# Fitting an antibody to Enterococcus acylphosphatase

The surface this antibody covers on Enterococcus acylphosphatase includes a glycine-rich loop, the helix that follows it, a neighbouring loop bearing proline and tyrosine, and a strand near the C-terminus. Every structure and binding outcome described here comes from computation rather than measurement.

Target: MSQAVVKYRMNVAGVVQGVGFRYMTKILADELGINGTVKNEMDGSVTIEAVGNYQDMSLFIERVKASPAPYGRVDKFQIEKDTTIPDYTKFKVTY

Starting antibody Fv: VH: EVQLVESGGNLVQPGGSLRLSCEVSGFTFNNSPSSWVRQAPGQGLEWLSIIINPNNISYAESVKDRFTISRPDSKNTLYLQMNSLRAEDTGTYFCARLISDVETYKFVWGQGTTVTVSS VL: DIQMTQSPSSLSASVGDRVTITCQASQDIRIFLNWYQQKPGKAPKLLIYGAKNLATGVSSKFSGSGSGTHFTLTISSLQPEDIATYYCQQFYSRSSSFGGGTKVEIK

Computed backbone of the complex, before any changes:
């Protein structure tokens, strides 16, 4: 069936803090129906937890890798499937 | 309300130097992307430089090695040091600053300061 | 350097018309494109960022689309307050660049 729910943890590094990256990631997630979280890490990276169907998730991942923020730049992208991610019902910025 | 005010525009001879300042009034932000853009009389916009953070500074090829953008302390004052000025550098110089949070994404622009390079 | 070619350089349209402005990049810039409006004697105003996203406080009559090398700005119903020059700007490369501008007038 095409509606399988997948859960991914992503970490992005580069020019991703102070440039509206979290704001644009939330906008993108809301557009695609992806639930989860986005937060700045102390090392300057951004971590995303994402829950959604496979098709929407694939597009979400592509758009995050391309940086949703015009002044942002993703230089390093790490992703892993993580079944311990909660079944979020919305997408929010965390700290 | 955040407002940006440029200053330091003047009449200067070719080969001269000038330093532009951009000061923030109203509620203060720090560490946001900040840019200089110029516009020659009757012409389009020309991007000059941006400082995203101390490790991410870029310049247009036309001003590279002659102009230096800086934000030297925790204050939200942006500078453009312009050396070896040419007649083609004549124009209005704007500063711009990204205001972004979880609900907001916009650039705030100053009103501009005029630089004239003429003998 | 990435060249941005903007078309048309000027246009004249009637109140209520749908207006489309295009911008071509000399190489793939993905989505790293902004659109600005500038009225005479005023500073530019950000309309669209990241090719398609409306800036805070901007009317939904403005819309952006495109990726890669071809981008459009659309004004759904032209009004007198939309008389301005419109610019695209790329932020893909280390240096940025503007298109040449499109002057929009009411005939």
């Amino acid at each position: 069936m095409s509606q399988a729910v997948v859960k991914y943890r992503m970490n992005v590094a580069g020019v991703v803090q102070g440039v509206g990256f979290r704001y644009m990631t939330k906008i993108l997630a809301d557009e695609l129906g992806i639930n989860g979280t986005v937060k700045n890490e102390m090392d300057g990276s951004v971590t995303i937890e994402a829950v959604g169907n496979y098709q929407d998730m694939s597009l979400f991942i592509e758009r995050v890798k391309a940086s949703p923020a015009p002044y942002g730049r993703v230089d390093k992208f790490q992703i892993e499937k993580d079944t311990t991610i909660p079944d979020y019902t919305k997408f929010k910025v965390t700290y | 309300e955040v407002q940006l005010v440029e200053s330091g525009g003047n009449l200067v001879q070719p080969g001269g130097s000038l330093r532009l300042s951009c000061e923030v009034s109203g509620f203060t932000f720090n560490n946001s992307p900040s840019s200089w853009v110029r516009q020659a009389p009757g012409q389009g916009l020309e991007w000059l430089s941006i400082i995203i953070n101390p490790n991410n500074i870029s310049y247009a090829e036309s001003v590279k090695d002659r102009f230096t953008i800086s934000r030297p302390d925790s204050k939200n004052t942006l500078y453009l040091q312009m050396n070896s000025l040419r007649a083609e550098d004549t124009g209005t110089y704007f500063c711009a600053r990204l205001i972004s949070d979880v609900e907001t994404y916009k650039f705030v622009w100053g009103q501009g300061t005029t630089v004239t390079v003429s003998s | 350097d990435i060249q941005m070619t903007q078309s048309p350089s000027s246009l004249s349209a009637s109140v209520g018309d749908r207006v489309t402005i295009t911008c071509q990049a000399s190489q793939d810039i993905r989505i790293f494109l902004n659109w600005y409006q500038q009225k005479p004697g005023k500073a530019p105003k950000l309309l669209i960022y990241g090719a398609k996203n409306l800036a805070t406080g901007v009317s939904s009559k403005f819309s952006g689309s495109g990726s890669g090398t071809h981008f459009t700005l659309t004004i759904s119903s032209l009004q007198p307050e939309d008389i301005a020059t419109y610019y695209c700007q790329q932020f893909y490369s280390r240096s940025s660049s503007f298109g040449g501008g499109t002057k929009v007038e009411i005939k």

Antibody residues carry H: for the heavy chain or L: for the light chain, and unprefixed residues belong to the target. Numbering is sequential along each chain, not an antibody scheme. Each design makes its swaps in the working design, the best so far, and is compared with it.

## Around Val19 and Tyr23

When H:Pro33→Ala/H:Leu98→Ile is introduced, the predicted complex is weaker. The proline rests against Tyr71, whereas alanine instead makes a backbone hydrogen bond with Gly18. Isoleucine keeps leucine's contact with Val19 and adds Tyr71, but L:Phe32 loses Pro70. The lost ring packing may outweigh the gains, and the starting sequence stays.

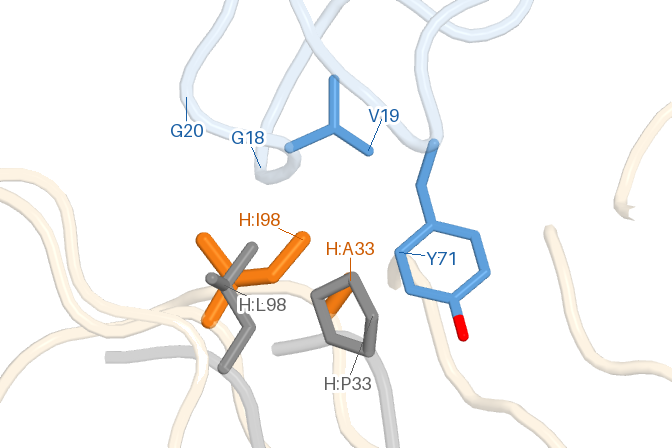
H:Pro33→Ala/H:Leu98→Ile beside Gly18, Val19 and Tyr71, with old side chains gray, new ones orange and target residues blue. In every panel, a dashed line is a polar contact in that particular model; only those that persist from model to model count as bonds in the text.

Engineered into the working design, H:Tyr105→Val/L:Asn53→Leu roughly preserves predicted binding. Valine still meets Tyr23, and leucine lies against Tyr23 and Ile27, where asparagine only grazed Ile27. The added nonpolar contact could offset the smaller side chain at H:105. Neither swap is kept.

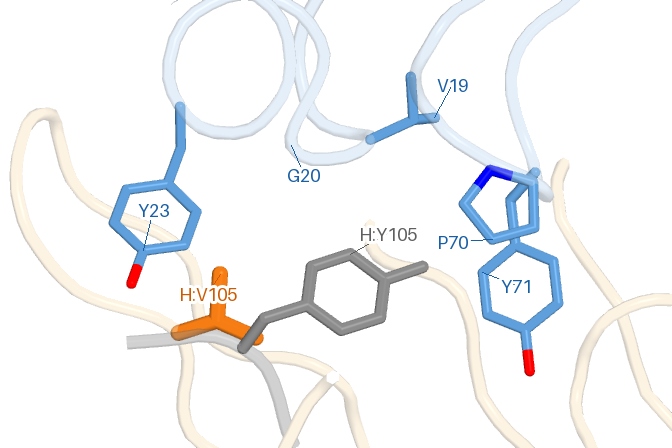
H:Tyr105→Val with Gly20, Tyr23 and Pro70.

## The C-terminal strand

The predicted verdict on H:Asn55→Ser/H:Val102→Ala is improved binding. Neither residue at H:55 holds onto the target, and alanine touches Val93 as valine did, so the contacts do not explain the gain. Both swaps enter the working design.

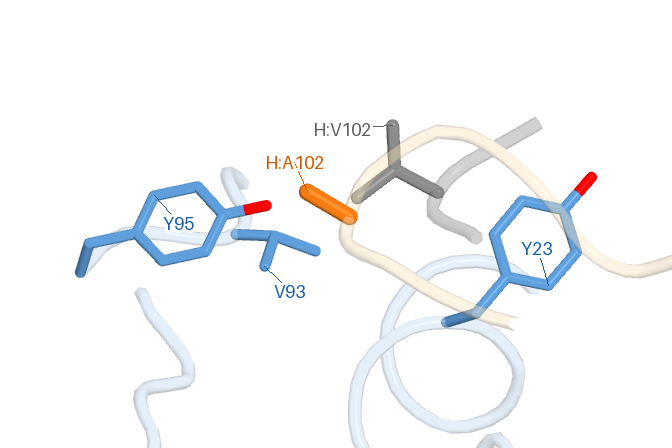
H:Val102→Ala with Tyr23, Val93 and Tyr95.

H:Glu103→Tyr/H:Tyr105→Leu/L:Tyr92→Asp is predicted to render the antibody a weaker binder. The new tyrosine leans on Val93 and hydrogen-bonds to its backbone, while the aspartate merely brushes Pro70. Leucine retains Tyr23 but gives up Gly20, and H:Phe107 loses Tyr71. Gains at the strand may not repay these losses, and the swaps are dropped.

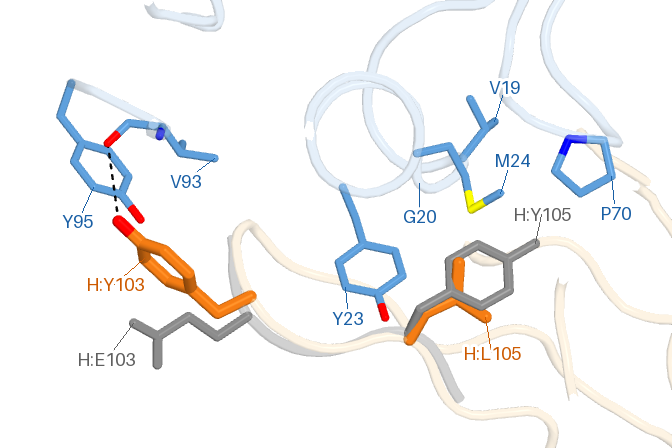
H:Glu103→Tyr/H:Tyr105→Leu with Gly20, Tyr23 and Val93.

## Between the glycine-rich loop and Tyr71

H:Leu98→Lys/H:Phe107→Tyr/L:Arg94→His appears to impair predicted binding severely. The model cannot place this antibody reliably, so there are no new contacts to read. Previously, H:Leu98 touched Val19 and H:Phe107 touched Tyr71, while L:Arg94 had no lasting partner. Burying lysine's charge against a valine is a plausible cost, though it is not tested alone. Nothing carries forward.

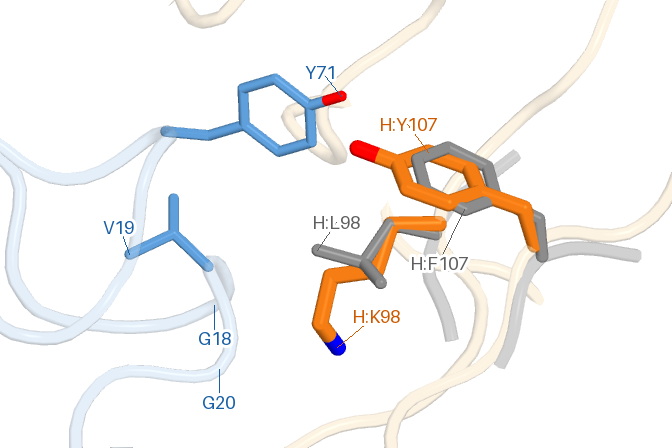
H:Leu98→Lys/H:Phe107→Tyr with Val19, Gly20 and Tyr71.

With H:Ile52→Leu/H:Tyr105→Asn, computed binding weakens sharply, again without a trustworthy placement. In the working design, H:Ile52 sits against Tyr71 and H:Tyr105 covers Gly20 and Tyr23. A short, polar asparagine probably replaces that ring poorly, and leucine's different branching may contribute. Both are set aside.

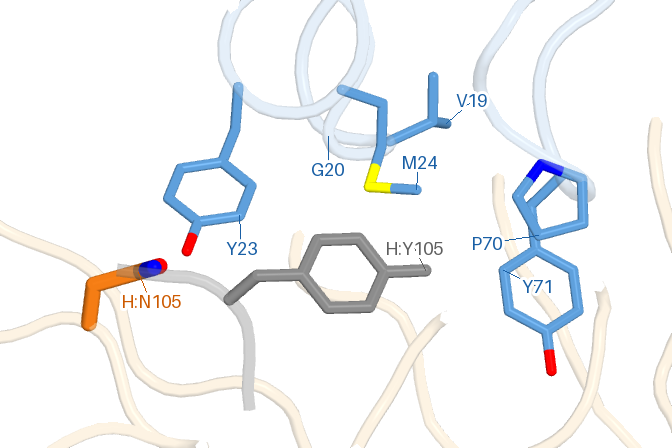
H:Tyr105→Asn, laid onto the earlier design's pose, with Gly20, Tyr23 and Met24.

## Where the loop meets the helix

When H:Ser32→Asn/H:Thr104→Ala/L:Phe32→Ile is introduced, predicted binding is about the same. Both heavy-chain positions remain marginal, while L:32 trades Pro70 for Met24. H:Ser100 gains hydrogen bonds to the backbone of Gly18 and Gly20, and L:Arg30 forms a salt bridge with Glu31, but L:Tyr49 lets go of Tyr23. The changes seem to cancel, and the working design stands.

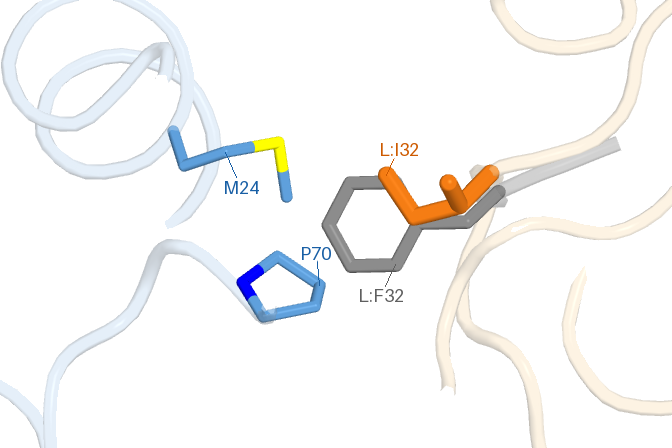
L:Phe32→Ile with Met24 and Pro70, the old binder laid onto the new pose.

Engineered into the working design, H:Ser100→Val/L:Tyr92→Asn tightens predicted binding. Serine only skimmed Gly20 and Tyr23, whereas valine nestles against both. Glycine has no side chain, which may leave room for a compact hydrophobic group beside the tyrosine ring.

L:92 has no stable contact before or after. Elsewhere, L:Arg30 gains hydrogen bonds to the backbone of Ala66 and Ser67, H:Leu98 moves from Val19 to Tyr71, and H:Phe107 loses Tyr71. The benefit may therefore extend beyond the valine, and both swaps are kept.

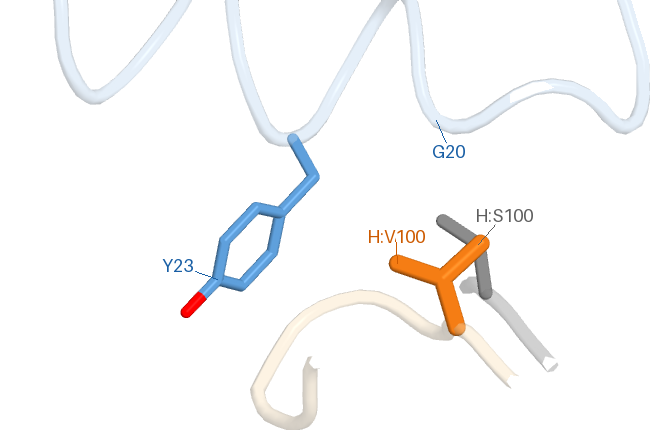
H:Ser100→Val with Gly20 and Tyr23.

## Along the helix, from Tyr23 to Glu31

The computed verdict on L:Lys52→Phe/L:Asn53→Asp is reduced binding. Lysine's salt bridge with Glu31 disappears, neither new residue engages the target, and L:Tyr49 loses its packing against Tyr23. Removing a positive charge and adding a negative one near a glutamate is likely unfavorable. The pair is discarded.

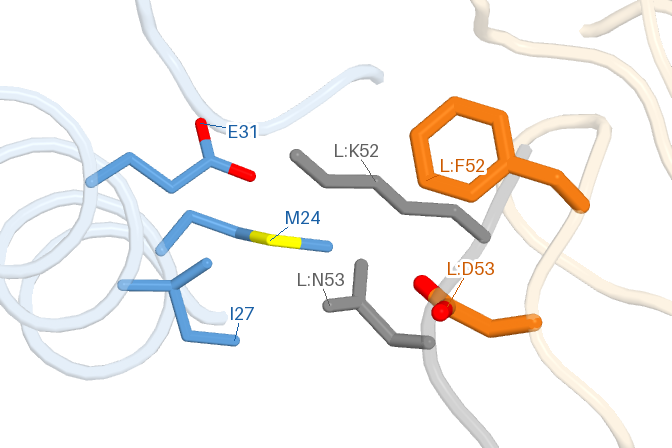
L:Lys52→Phe/L:Asn53→Asp with Met24, Ile27 and Glu31.

H:Tyr105→Phe/L:Tyr49→Phe is expected to leave the antibody less potent at binding. Each swap removes only a hydroxyl, and both rings still meet Tyr23. However, L:49 loses its hydrogen bond to that residue, and the Met24 contact passes from H:105 to L:49. H:Pro33 and H:Ile52 also lose Tyr71, although H:Phe107 regains it. One or both hydroxyls may help seat the antibody, and the tyrosines stay.

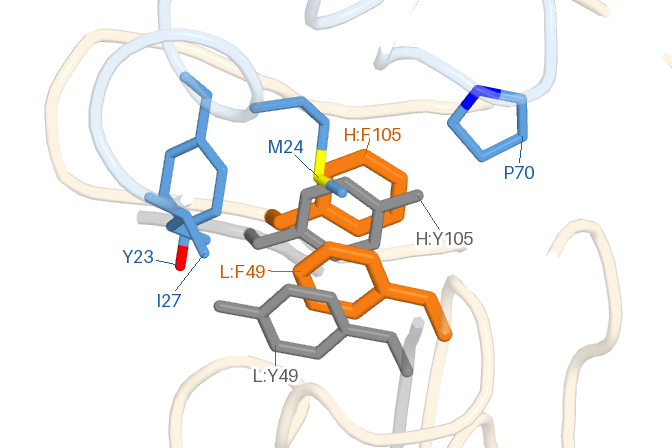
H:Tyr105→Phe/L:Tyr49→Phe with Tyr23, Met24 and Ile27.

H:Ile52→Val/L:Asn53→Tyr appears to have little effect on modelled binding. Valine preserves the Tyr71 contact. Tyrosine reaches further than asparagine, lying against Ile27 and Glu31 and hydrogen-bonding to the latter. Meanwhile, H:Asn56 loses its hydrogen bond to Arg73 and L:Arg30 its packing against Ala66, perhaps offsetting the gain. Neither swap is adopted.

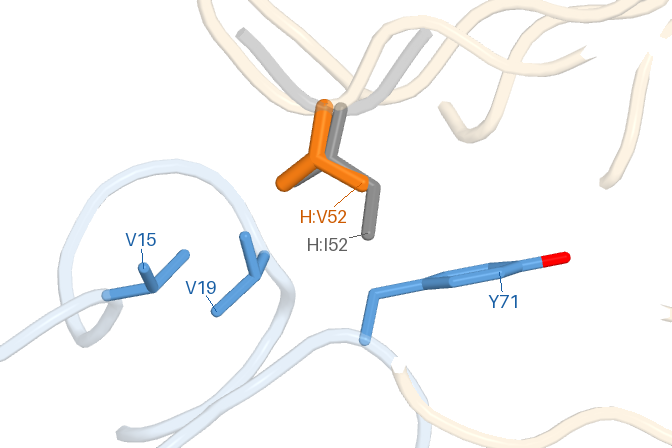
H:Ile52→Val with Val15, Val19 and Tyr71.

## The stretch from Ala66 to Arg73

With H:Asn56→Pro/H:Asp101→Tyr, predicted binding weakens greatly. Proline cannot reproduce asparagine's hydrogen bond to Arg73, and tyrosine loses even the aspartate's faint touch on Tyr23. Packing against Met24 by H:Tyr105 and against Ala66 by L:Arg30 also goes. The previous design tolerates losing the Arg73 bond, so proline's rigid backbone or the bulky tyrosine may be the larger problem. Both are dropped.

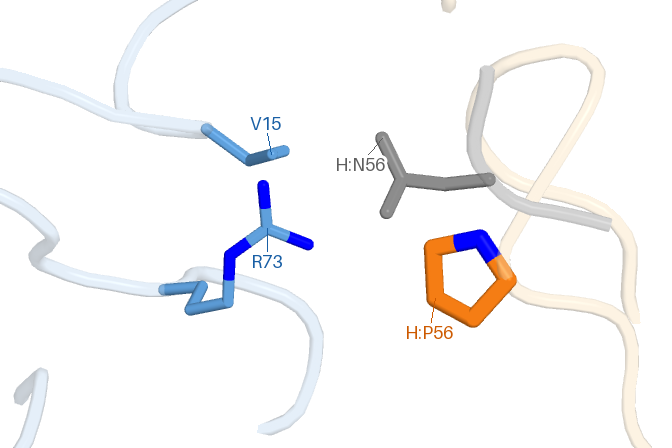
H:Asn56→Pro with Val15 and Arg73.

When H:Ser32→Ala/H:Leu98→Phe/L:Phe91→Leu is introduced, the modelled complex is tighter. Where H:Leu98 met only Tyr71, phenylalanine spans Val19, Gly20 and Tyr71. Leucine at L:91 retains Pro70 and Tyr71, and alanine gives up just a glancing contact with Gly18. A broad ring bridging the target's loops is an attractive explanation, although no design isolates it. All three swaps join the working design.

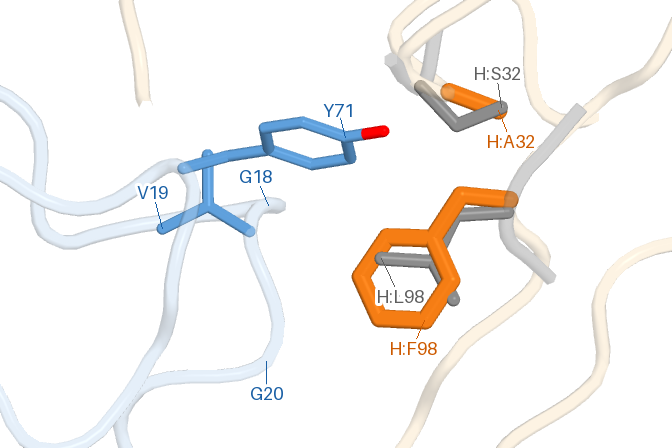
H:Ser32→Ala/H:Leu98→Phe with Gly18, Val19, Gly20 and Tyr71.

Engineered into the working design, H:Pro33→Ile/H:Tyr105→His/L:Leu91→Thr loosens predicted binding drastically. Isoleucine keeps Tyr71 and adds Val19, but histidine loses Tyr23, and threonine hardly reaches Pro70 and Tyr71. The antibody shifts, gaining a hydrogen bond to Arg63 while H:Asn56 leaves Arg73 and H:Ala102 leaves Val93. Smaller, more polar residues at H:105 and L:91 may undermine the hydrophobic seating. None is retained.

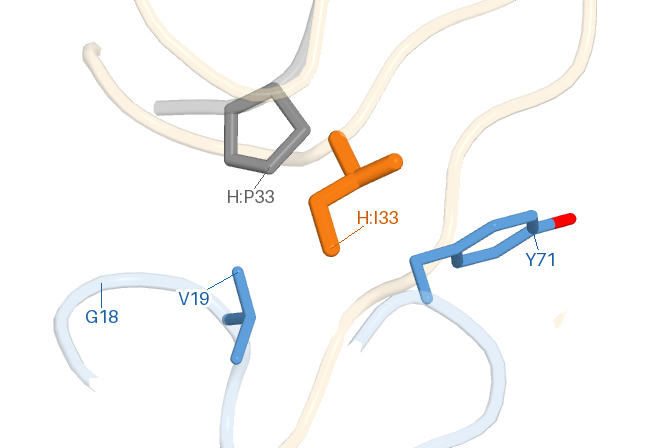
H:Pro33→Ile with Gly18, Val19 and Tyr71.

The predicted verdict on L:Arg30→Leu/L:Asn92→Lys is reduced binding. Arginine lay against Ala66 and donated hydrogen bonds to the backbone of Ala66 and Ser67, which leucine's side chain cannot do. Lysine loses asparagine's light touch on Pro70 and Tyr71. Neither newcomer finds a steady partner, and the working design is unchanged.

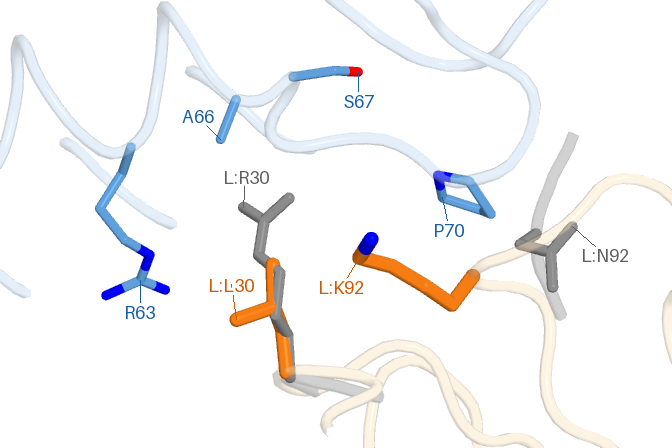
L:Arg30→Leu/L:Asn92→Lys with Ala66, Ser67 and Pro70.

## The whole interface

The best design carries H:Ser32→Ala/H:Asn55→Ser/H:Leu98→Phe/H:Ser100→Val/H:Val102→Ala/L:Phe91→Leu/L:Tyr92→Asn. It is predicted to bind far better than the starting antibody, with a confidently modelled interface.

Final sequence: VH: EVQLVESGGNLVQPGGSLRLSCEVSGFTFNNAPSSWVRQAPGQGLEWLSIIINPSNISYAESVKDRFTISRPDSKNTLYLQMNSLRAEDTGTYFCARFIVDAETYKFVWGQGTTVTVSS VL: DIQMTQSPSSLSASVGDRVTITCQASQDIRIFLNWYQQKPGKAPKLLIYGAKNLATGVSSKFSGSGSGTHFTLTISSLQPEDIATYYCQQLNSRSSSFGGGTKVEIK

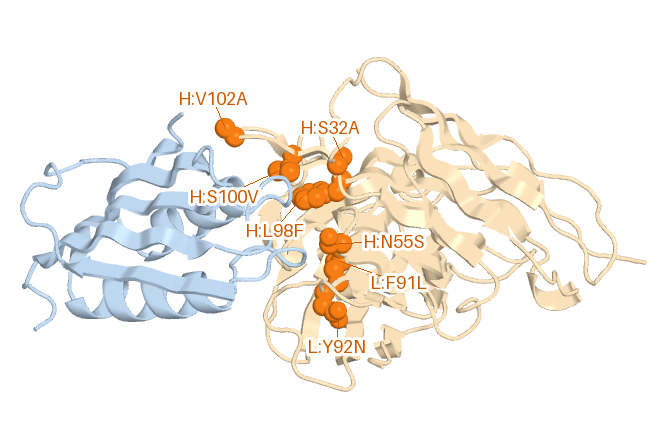
The final complex, with the target pale blue, the antibody pale orange and side chains that differ from the start as orange spheres.

Because the swaps come in groups, preferences at single positions are inferences. The predictions favor a hydrophobic surround for Tyr71, built from H:Pro33, H:Ile50, H:Ile52, H:Phe107 and L:Leu91, with an aromatic ring at H:98 reaching across to Val19 and Gly20. Around Tyr23, they favor a compact nonpolar residue at H:100 and tyrosines at H:105 and L:49, although valine at H:105 is tolerated alongside leucine at L:53. Alanine at H:102 is enough for Val93.

At the rim, they favor polar partners: L:Lys52 for Glu31, L:Arg30 for the backbone of Ala66 and Ser67, and H:Asn56 for Arg73. They disfavor designs that replace those basic residues with hydrophobic ones. The steepest predicted losses come in designs with a charge at H:98, smaller polar residues at H:105 or L:91, or proline at H:56 paired with tyrosine at H:101.